Reading a Helical Binder Against an Acyl Carrier Protein, One Mutant at a Time

The surface to be gripped here is awkward because it is two surfaces at once. Greasy side chains form a shallow strip, and acidic side chains crowd around it, with a few hydroxyls and a histidine in between. A binder must bury oily groups on the strip without leaving the acids unanswered or setting its own negative charges against them. The target is an acyl carrier protein from Nocardiopsis, a member of the family that carries growing acyl chains during biosynthesis. The binder is a small helical protein of 84 residues. Every structure and every outcome below is computed; none has been measured.

Target sequence: MESSGAEIAQTTHDEELIKRIAGILAGFTTESDVEITASTGLFDDLGLDSTNILEMLVEIEAEMGLEFDTEELEHGHFETVASLAGFISALQAE
Starting binder sequence: SLSKKEKKQKLLYKLVEIVKEPFKKIEKAINKIVEEAEKAVKAAGGEDSKEIIKKLRKIRQIILIDLMLTILSIIRKTVDAILN

Predicted structure:
Amino acid sequence: MESSGAEIAQTTHDEELIKRIAGILAGFTTESDVEITASTGLFDDLGLDSTNILEMLVEIEAEMGLEFDTEELEHGHFETVASLAGFISALQAE
Amino acid sequence: SLSKKEKKQKLLYKLVEIVKEPFKKIEKAINKIVEEAEKAVKAAGGEDSKEIIKKLRKIRQIILIDLMLTILSIIRKTVDAILN
Repeated sequence: MESSGAEIAQTTHDEELIKRIAGILAGFTTESDVEITASTGLFDDLGLDSTNILEMLVEIEAEMGLEFDTEELEHGHFETVASLAGFISALQAE
Repeated sequence: SLSKKEKKQKLLYKLVEIVKEPFKKIEKAINKIVEEAEKAVKAAGGEDSKEIIKKLRKIRQIILIDLMLTILSIIRKTVDAILN
């Protein structure tokens, strides 16, 4: 259970994290018909600009009680919802 | 009363609100530069035009994200300096 549960718990945590990120992202996009999933591109699919990304990061920090290390963030972390969730998940595991 | 973490978050929000409009203007200017570069690539033609335009858009994104992260870092250091 715990070895299998640890992998399942990480996958479930990532799915819940993706849903929380998607909820925050819904407030920054005008594309109401776009379903926000793990593979959703922040720029290509949601049309966000870099100012939106700045606001999103600050909102995530406030909602999740995190402080992002800007020196560890790279552009690739913002390509999809999954990329961002993976970075946040790794940060929360520390 | 508010904790130090809560005071940091409120000041961070305030500074983000102050920098948003200047940052949007810089982003718009960079987008315009890339748009003109894309027009030049399309006008020159060639079979590699689509790949070059993809690279230009990628470079734009990297530059803008790096600038955003730099701005956030500066804002956080400013908040720390104000509260410490």

Two binder helices make the interface. On helix 1, L12, Y13 and V16 cover the target's V58, A62 and L54, K20 pairs with the target's E55, and F23 and E27 sit by its S50 and T51. On helix 2, I65, M68, L69 and L72 fill the greasy strip between the target's F43 and T70, while K58 and R76 form salt bridges with its E79 and E61. Each mutant below is compared with the running best, which at first is this starting design.

The first mutant carries E27A, M68I and L69A. With these introduced, the affinity of the binder for the target is predicted to fall, so the running best stays. E27 had a hydrogen bond to the backbone of the target's S50, and A27 hardly reaches that residue. I68 loses the target's L57 and F78, and A69 loses T70. Smaller side chains probably leave the strip less well filled, though the three mutations cannot be separated.

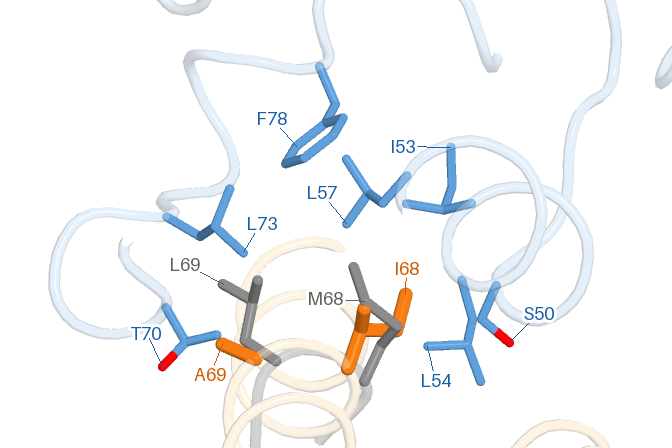
Close-up of M68I and L69A, old side chains gray and new ones orange, with the target's S50, I53, L54, L57, T70, L73 and F78 in blue. Here and below, any dashes link polar atoms that lie close in one sampled model; the description keeps to bonds found in a majority of the models.

Next come E27K, Q61E and L69V. With this trio, binding is predicted to weaken sharply, and the mutant is set aside. K27 gains a salt bridge with the target's D49 but loses the hydrogen bond at S50. E61 swaps the target's F43 for H75, and V69 even adds a contact with F78. The contacts at these three positions don't explain so large a drop.

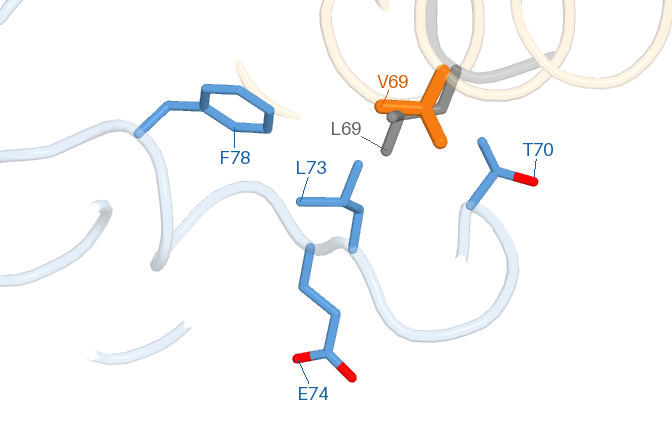
Close-up of L69V, with the target's T70, L73, E74 and F78.

K20Y, I62K and L69F are tried together. Relative to the running best, they are predicted to weaken the association with the target, and none is kept. Y20 still touches the target's T51 and E55 but has no charge to pair with E55, a likely cost. K62 stays against H75, and F69 trades the target's T70 for E74 and F78.

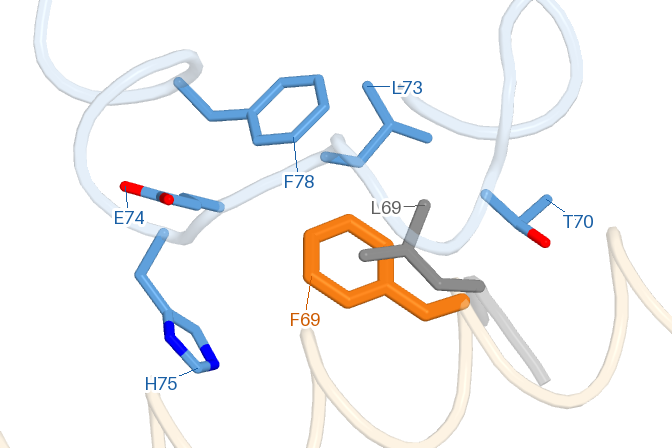
Close-up of L69F, with the target's T70, L73, E74, H75 and F78.

Another mutant pairs Q61I with L72Y. With both in place, the predicted affinity falls, and the running best is unchanged. I61 keeps its contact with the target's F43. Y72 reaches more of the target than L72 did, adding L57 and a hydrogen bond to E61. The local gains don't explain the loss; elsewhere, K58 gives up its salt bridge with the target's E79.

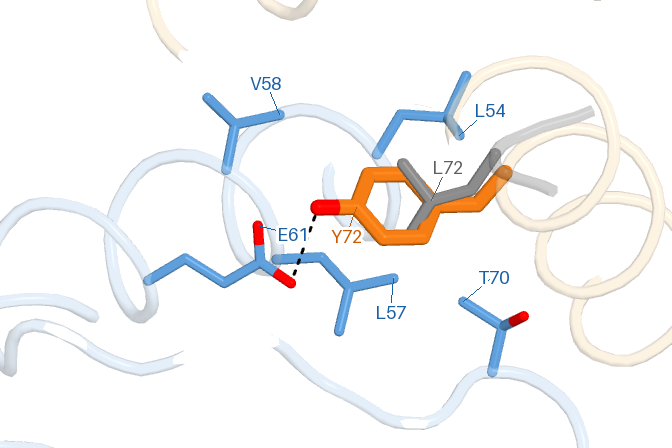
Close-up of L72Y, with the target's L54, L57, V58, E61 and T70.

L64A and I65K change neighbors on helix 2. With them, binding is predicted to weaken sharply, and the design reverts. I65 had lain among the target's F43, I53, H75 and F78; K65 keeps only F43 and H75 and adds a salt bridge with E79, while K58 loses its own bridge to that residue. Putting a charge into a greasy pocket is a probable cause, but L64A changes at the same time.

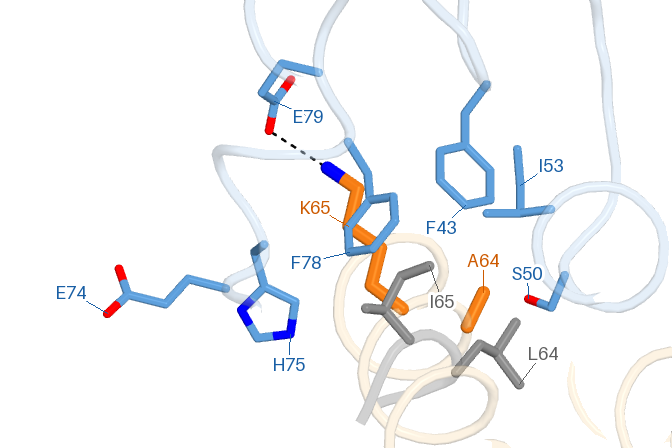
Close-up of I65K and L64A, with the target's F43, S50, I53, E74, H75, F78 and E79.

M68Q and R76P follow. Relative to the running best, the pair is predicted to weaken the association with the target by a wide margin, and it is dropped. Q68 hydrogen-bonds to the target's backbone at S50, I53 and L54 but loses contact with L57 and F78. P76 touches nothing steadily, so the salt bridge with the target's E61 is gone. Losing that charge pairing likely hurts, though its share cannot be isolated.

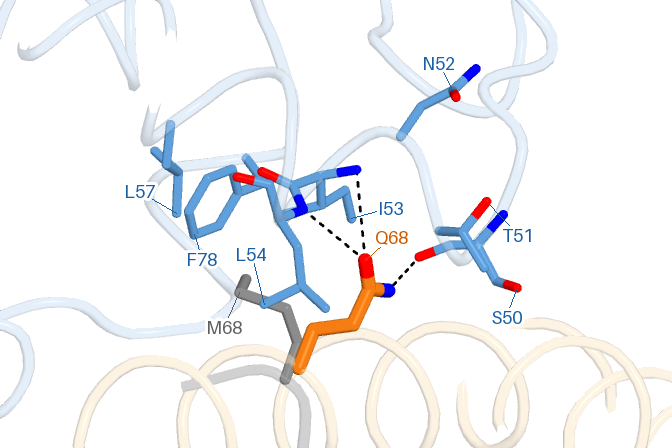
Close-up of M68Q, with the target's S50, T51, N52, I53, L54, L57 and F78.

F23K and E27D alter the end of helix 1. With both introduced, the affinity is predicted to rise, and this mutant becomes the running best. K23 replaces an aromatic ring with a chain that hydrogen-bonds to the target's S50 and T51. D27, shorter than E27, only grazes those residues in this model. The polar contacts at position 23 may help, but the pair is never split, so neither mutation earns the credit alone.

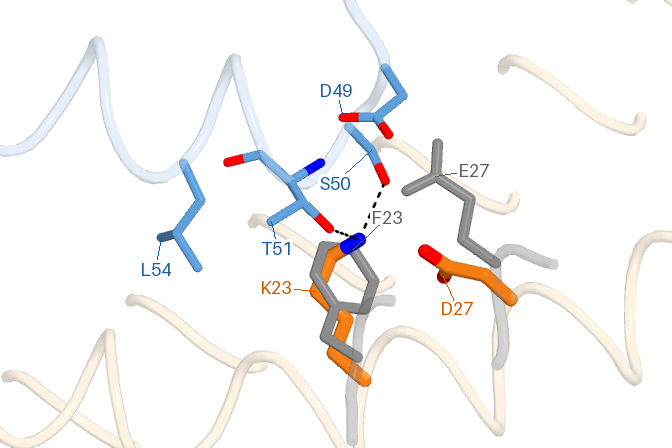
Close-up of F23K and E27D, with the target's D49, S50, T51 and L54.

Built on that design, the next mutant has Y13E, S73Q and R76I. With these, binding is predicted to weaken sharply, and they are not carried forward. Y13 had rested on the target's V58 and hydrogen-bonded to E59; E13 barely meets V58. I76 loses the salt bridge with the target's E61, and Q73 adds little. Removing a positive charge and adding a negative one beside an acidic surface is the likely problem.

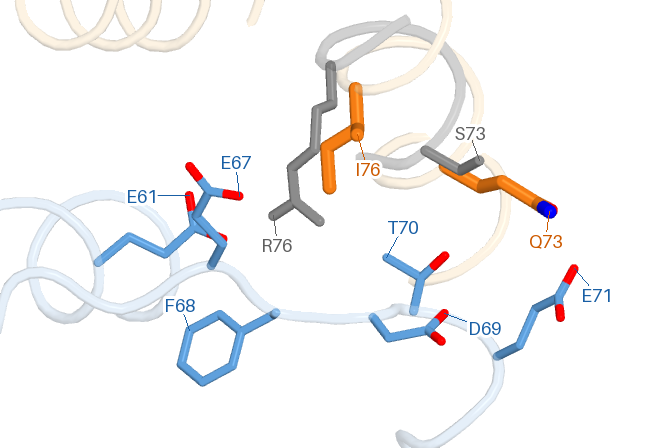
Close-up of R76I and S73Q, with the target's E61, E67, F68, D69, T70 and E71.

Y13W, L69K and L72H come as a set. Relative to the running best, they are predicted to weaken the association with the target, and the set is rejected. W13 spreads over the target's E55, V58 and E59 but lacks the former hydrogen bond to E59. K69 reaches the backbone of L73, and H72 bonds to E61 while losing T70. New polar contacts evidently don't guarantee a gain, and the contacts leave the cause open.

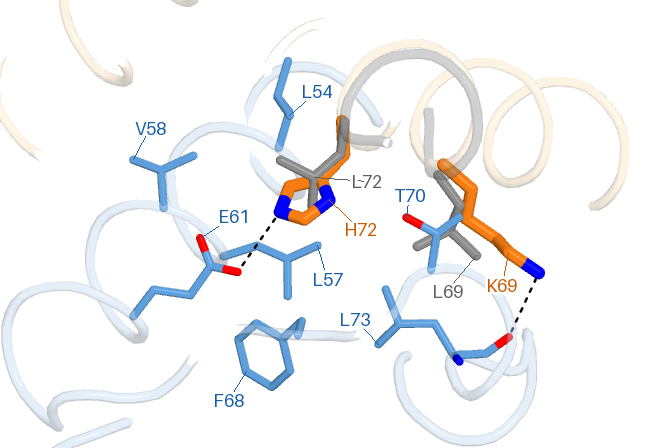
Close-up of L72H and L69K, with the target's L54, L57, V58, E61, F68, T70 and L73.

L72H returns, now with Q61Y. With this pair, the predicted affinity falls, and the running best stands. Y61 keeps the target's F43 and H75, and H72 again bonds to E61 and loses T70. Meanwhile L12 loses the target's V58 and K58 loses E79. Those distant losses may matter more than the local exchange.

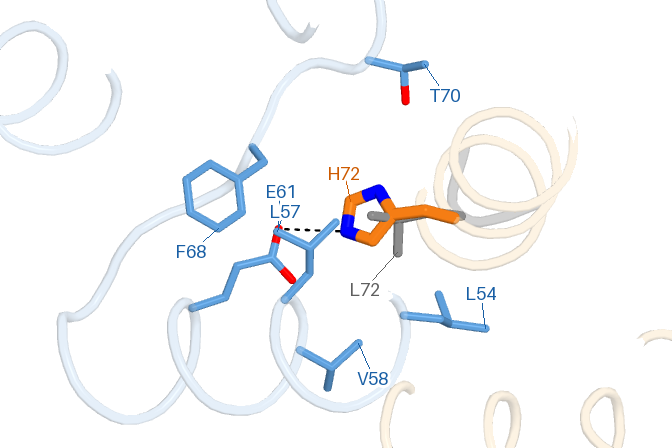
Close-up of L72H, with the target's L54, L57, V58, E61, F68 and T70.

K23Y, Q61N and I62N are tested together. With them, binding is predicted to hold steady, so the running best is kept. Y23 still hydrogen-bonds to the target's S50 and adds contact with L54. N61 gives up H75 for a hydrogen bond to D44, and N62 remains against H75. Gains and losses seem to balance.

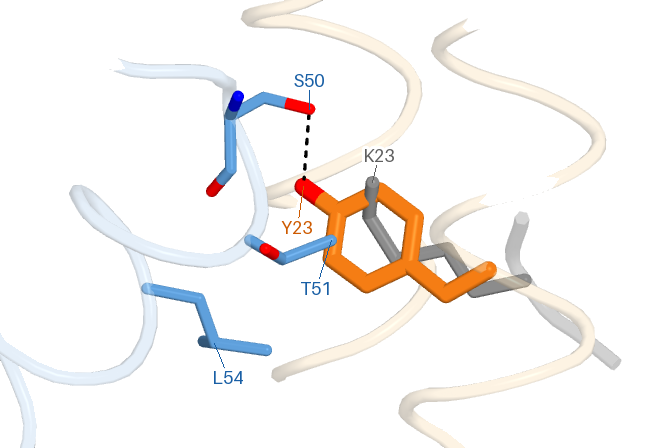
Close-up of K23Y, with the target's S50, T51 and L54.

K23M, L64F and L72R make the next mutant. Relative to the running best, they are predicted to strengthen the association with the target, and all three are carried forward. M23 lies on the target's S50, T51 and L54. F64 reaches F43, D49 and S50, where L64 scarcely met S50. R72 leaves L54 but forms a salt bridge with E61 and hydrogen bonds to T70 and the backbone of F68. Opposite charge at position 72 is a plausible contributor, within a gain the three share.

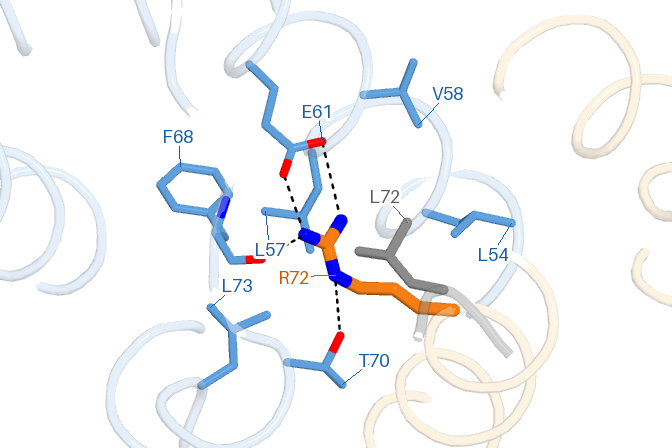
Close-up of L72R, with the target's L54, L57, V58, E61, F68, T70 and L73.

From this new base, D27Q is joined by I62S. With both introduced, the affinity is predicted to fall, and they are discarded. D27 had hydrogen bonds to the target's S50 and T51; Q27 keeps those at S50 but loses T51. S62 hardly touches H75, where I62 had lain. Lost polar contact and lost greasy contact are both reasonable suspects.

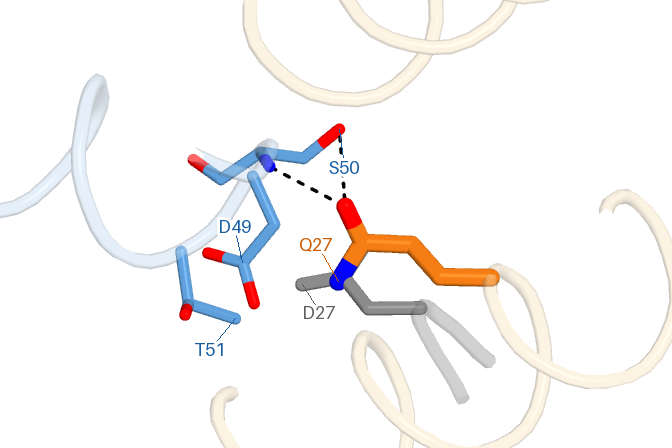
Close-up of D27Q, with the target's D49, S50 and T51.

D27Y, F64Y and I65Y bring in three tyrosines. With them, binding is predicted to weaken sharply, and the running best remains. Y27 keeps only packing on the target's S50, without D27's hydrogen bonds. Y64 loses F43 and D49, and Y65 loses F43. The shared loss of contact around F43 probably contributes.

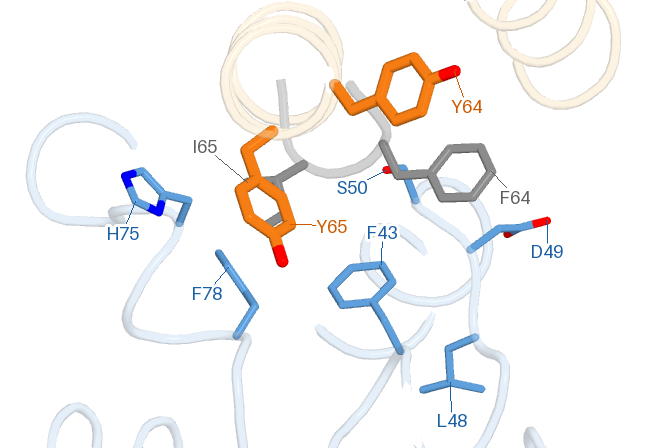
Close-up of I65Y and F64Y, with the target's F43, L48, D49, S50, H75 and F78.

K8N, L67A and R76K trim the edges. Relative to the running best, they are not predicted to alter the association with the target, and they are not adopted. N8 loses a salt bridge with the target's E67, and A67 barely meets S50. K76 keeps its bridge to E67 but not the one to E61. R72 still pairs with E61, which may cushion the change.

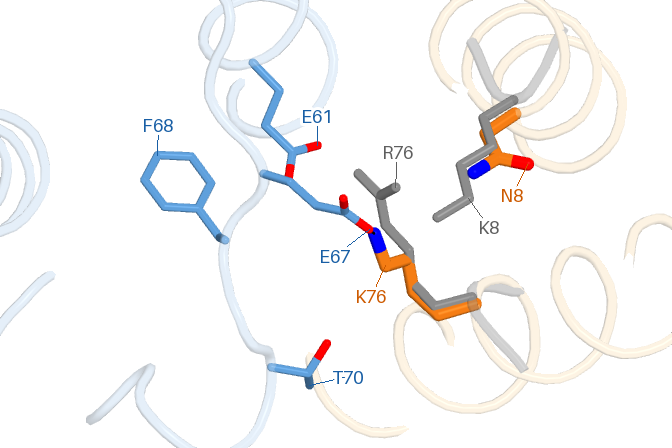
Close-up of R76K and K8N, with the target's E61, E67, F68 and T70.

M23E and S73T are next. With these in place, the predicted affinity holds steady, and the running best keeps M23 and S73. E23 exchanges contact with the target's L54 for hydrogen bonds to S50 and the backbone of T51. T73, like S73, only brushes T70. Polar contact appears to offset the lost greasy one.

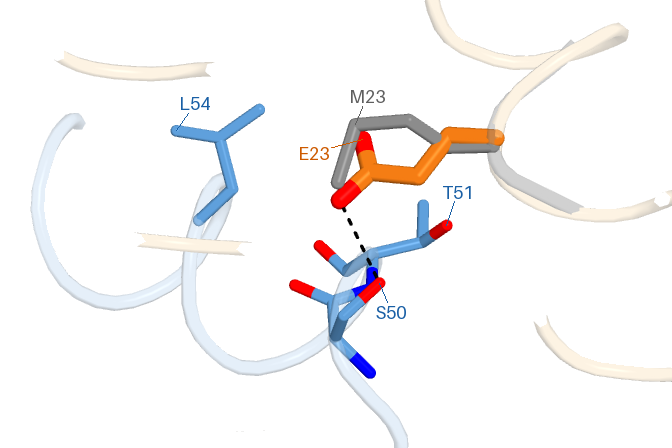
Close-up of M23E, with the target's S50, T51 and L54.

K58E, I71V and R76T are combined. With them, binding is predicted to hold steady, and the design is left as it was. E58 loses the salt bridge with the target's E79, and T76 loses those with E61 and E67. V71 barely touches L54, as I71 did. R72 again retains E61, a possible reason the losses are tolerated.

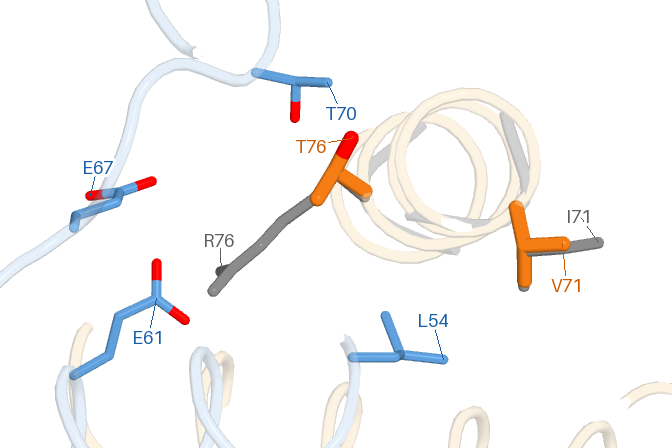
Close-up of R76T and I71V, with the target's L54, E61, E67 and T70.

The overall best is therefore the mutant that added K23M, L64F and L72R to F23K and E27D. It carries E27D, K23M, L64F and L72R relative to the start, and its predicted binding is far stronger.

Final binder sequence: SLSKKEKKQKLLYKLVEIVKEPMKKIDKAINKIVEEAEKAVKAAGGEDSKEIIKKLRKIRQIIFIDLMLTIRSIIRKTVDAILN

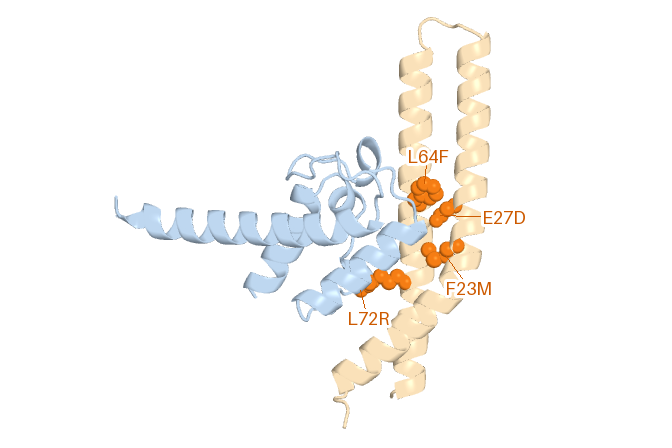
The whole final complex, target pale blue and binder pale orange, with the side chains that differ from the start as orange spheres.

What does this target want from a binder? The predictions favor a greasy core on helix 2: isoleucine at 65 and methionine at 68, against the target's F43, L54 and F78. Lysine or tyrosine at 65, and isoleucine or glutamine at 68, appear only in weaker mutants. Leucine at 69 is also the safe choice, since alanine, valine, phenylalanine and lysine all came with losses, though always in company. At 64, phenylalanine belongs to a winning set, while alanine and tyrosine belong to losing ones.

Around that core, positive charge should answer the target's acids. Arginine at 72 is favored over tyrosine or histidine, which also reach E61 but came with losses. Once R72 is present, position 76 tolerates lysine or threonine; before that, proline and isoleucine there accompanied large drops. K20 is worth keeping for E55, and Y13 is better left alone than made acidic.

Near S50 and T51, aspartate at 27 is favored despite the nearby D49, because it can hydrogen-bond there; alanine, lysine, glutamine and tyrosine all sat in weaker mutants. Position 23 is forgiving, accepting lysine, methionine, tyrosine or glutamate. Avoid charges in the greasy core, and avoid judging a mutation by one new hydrogen bond. Most of these mutations traveled together, so each lesson is a lead to test singly, not a settled rule.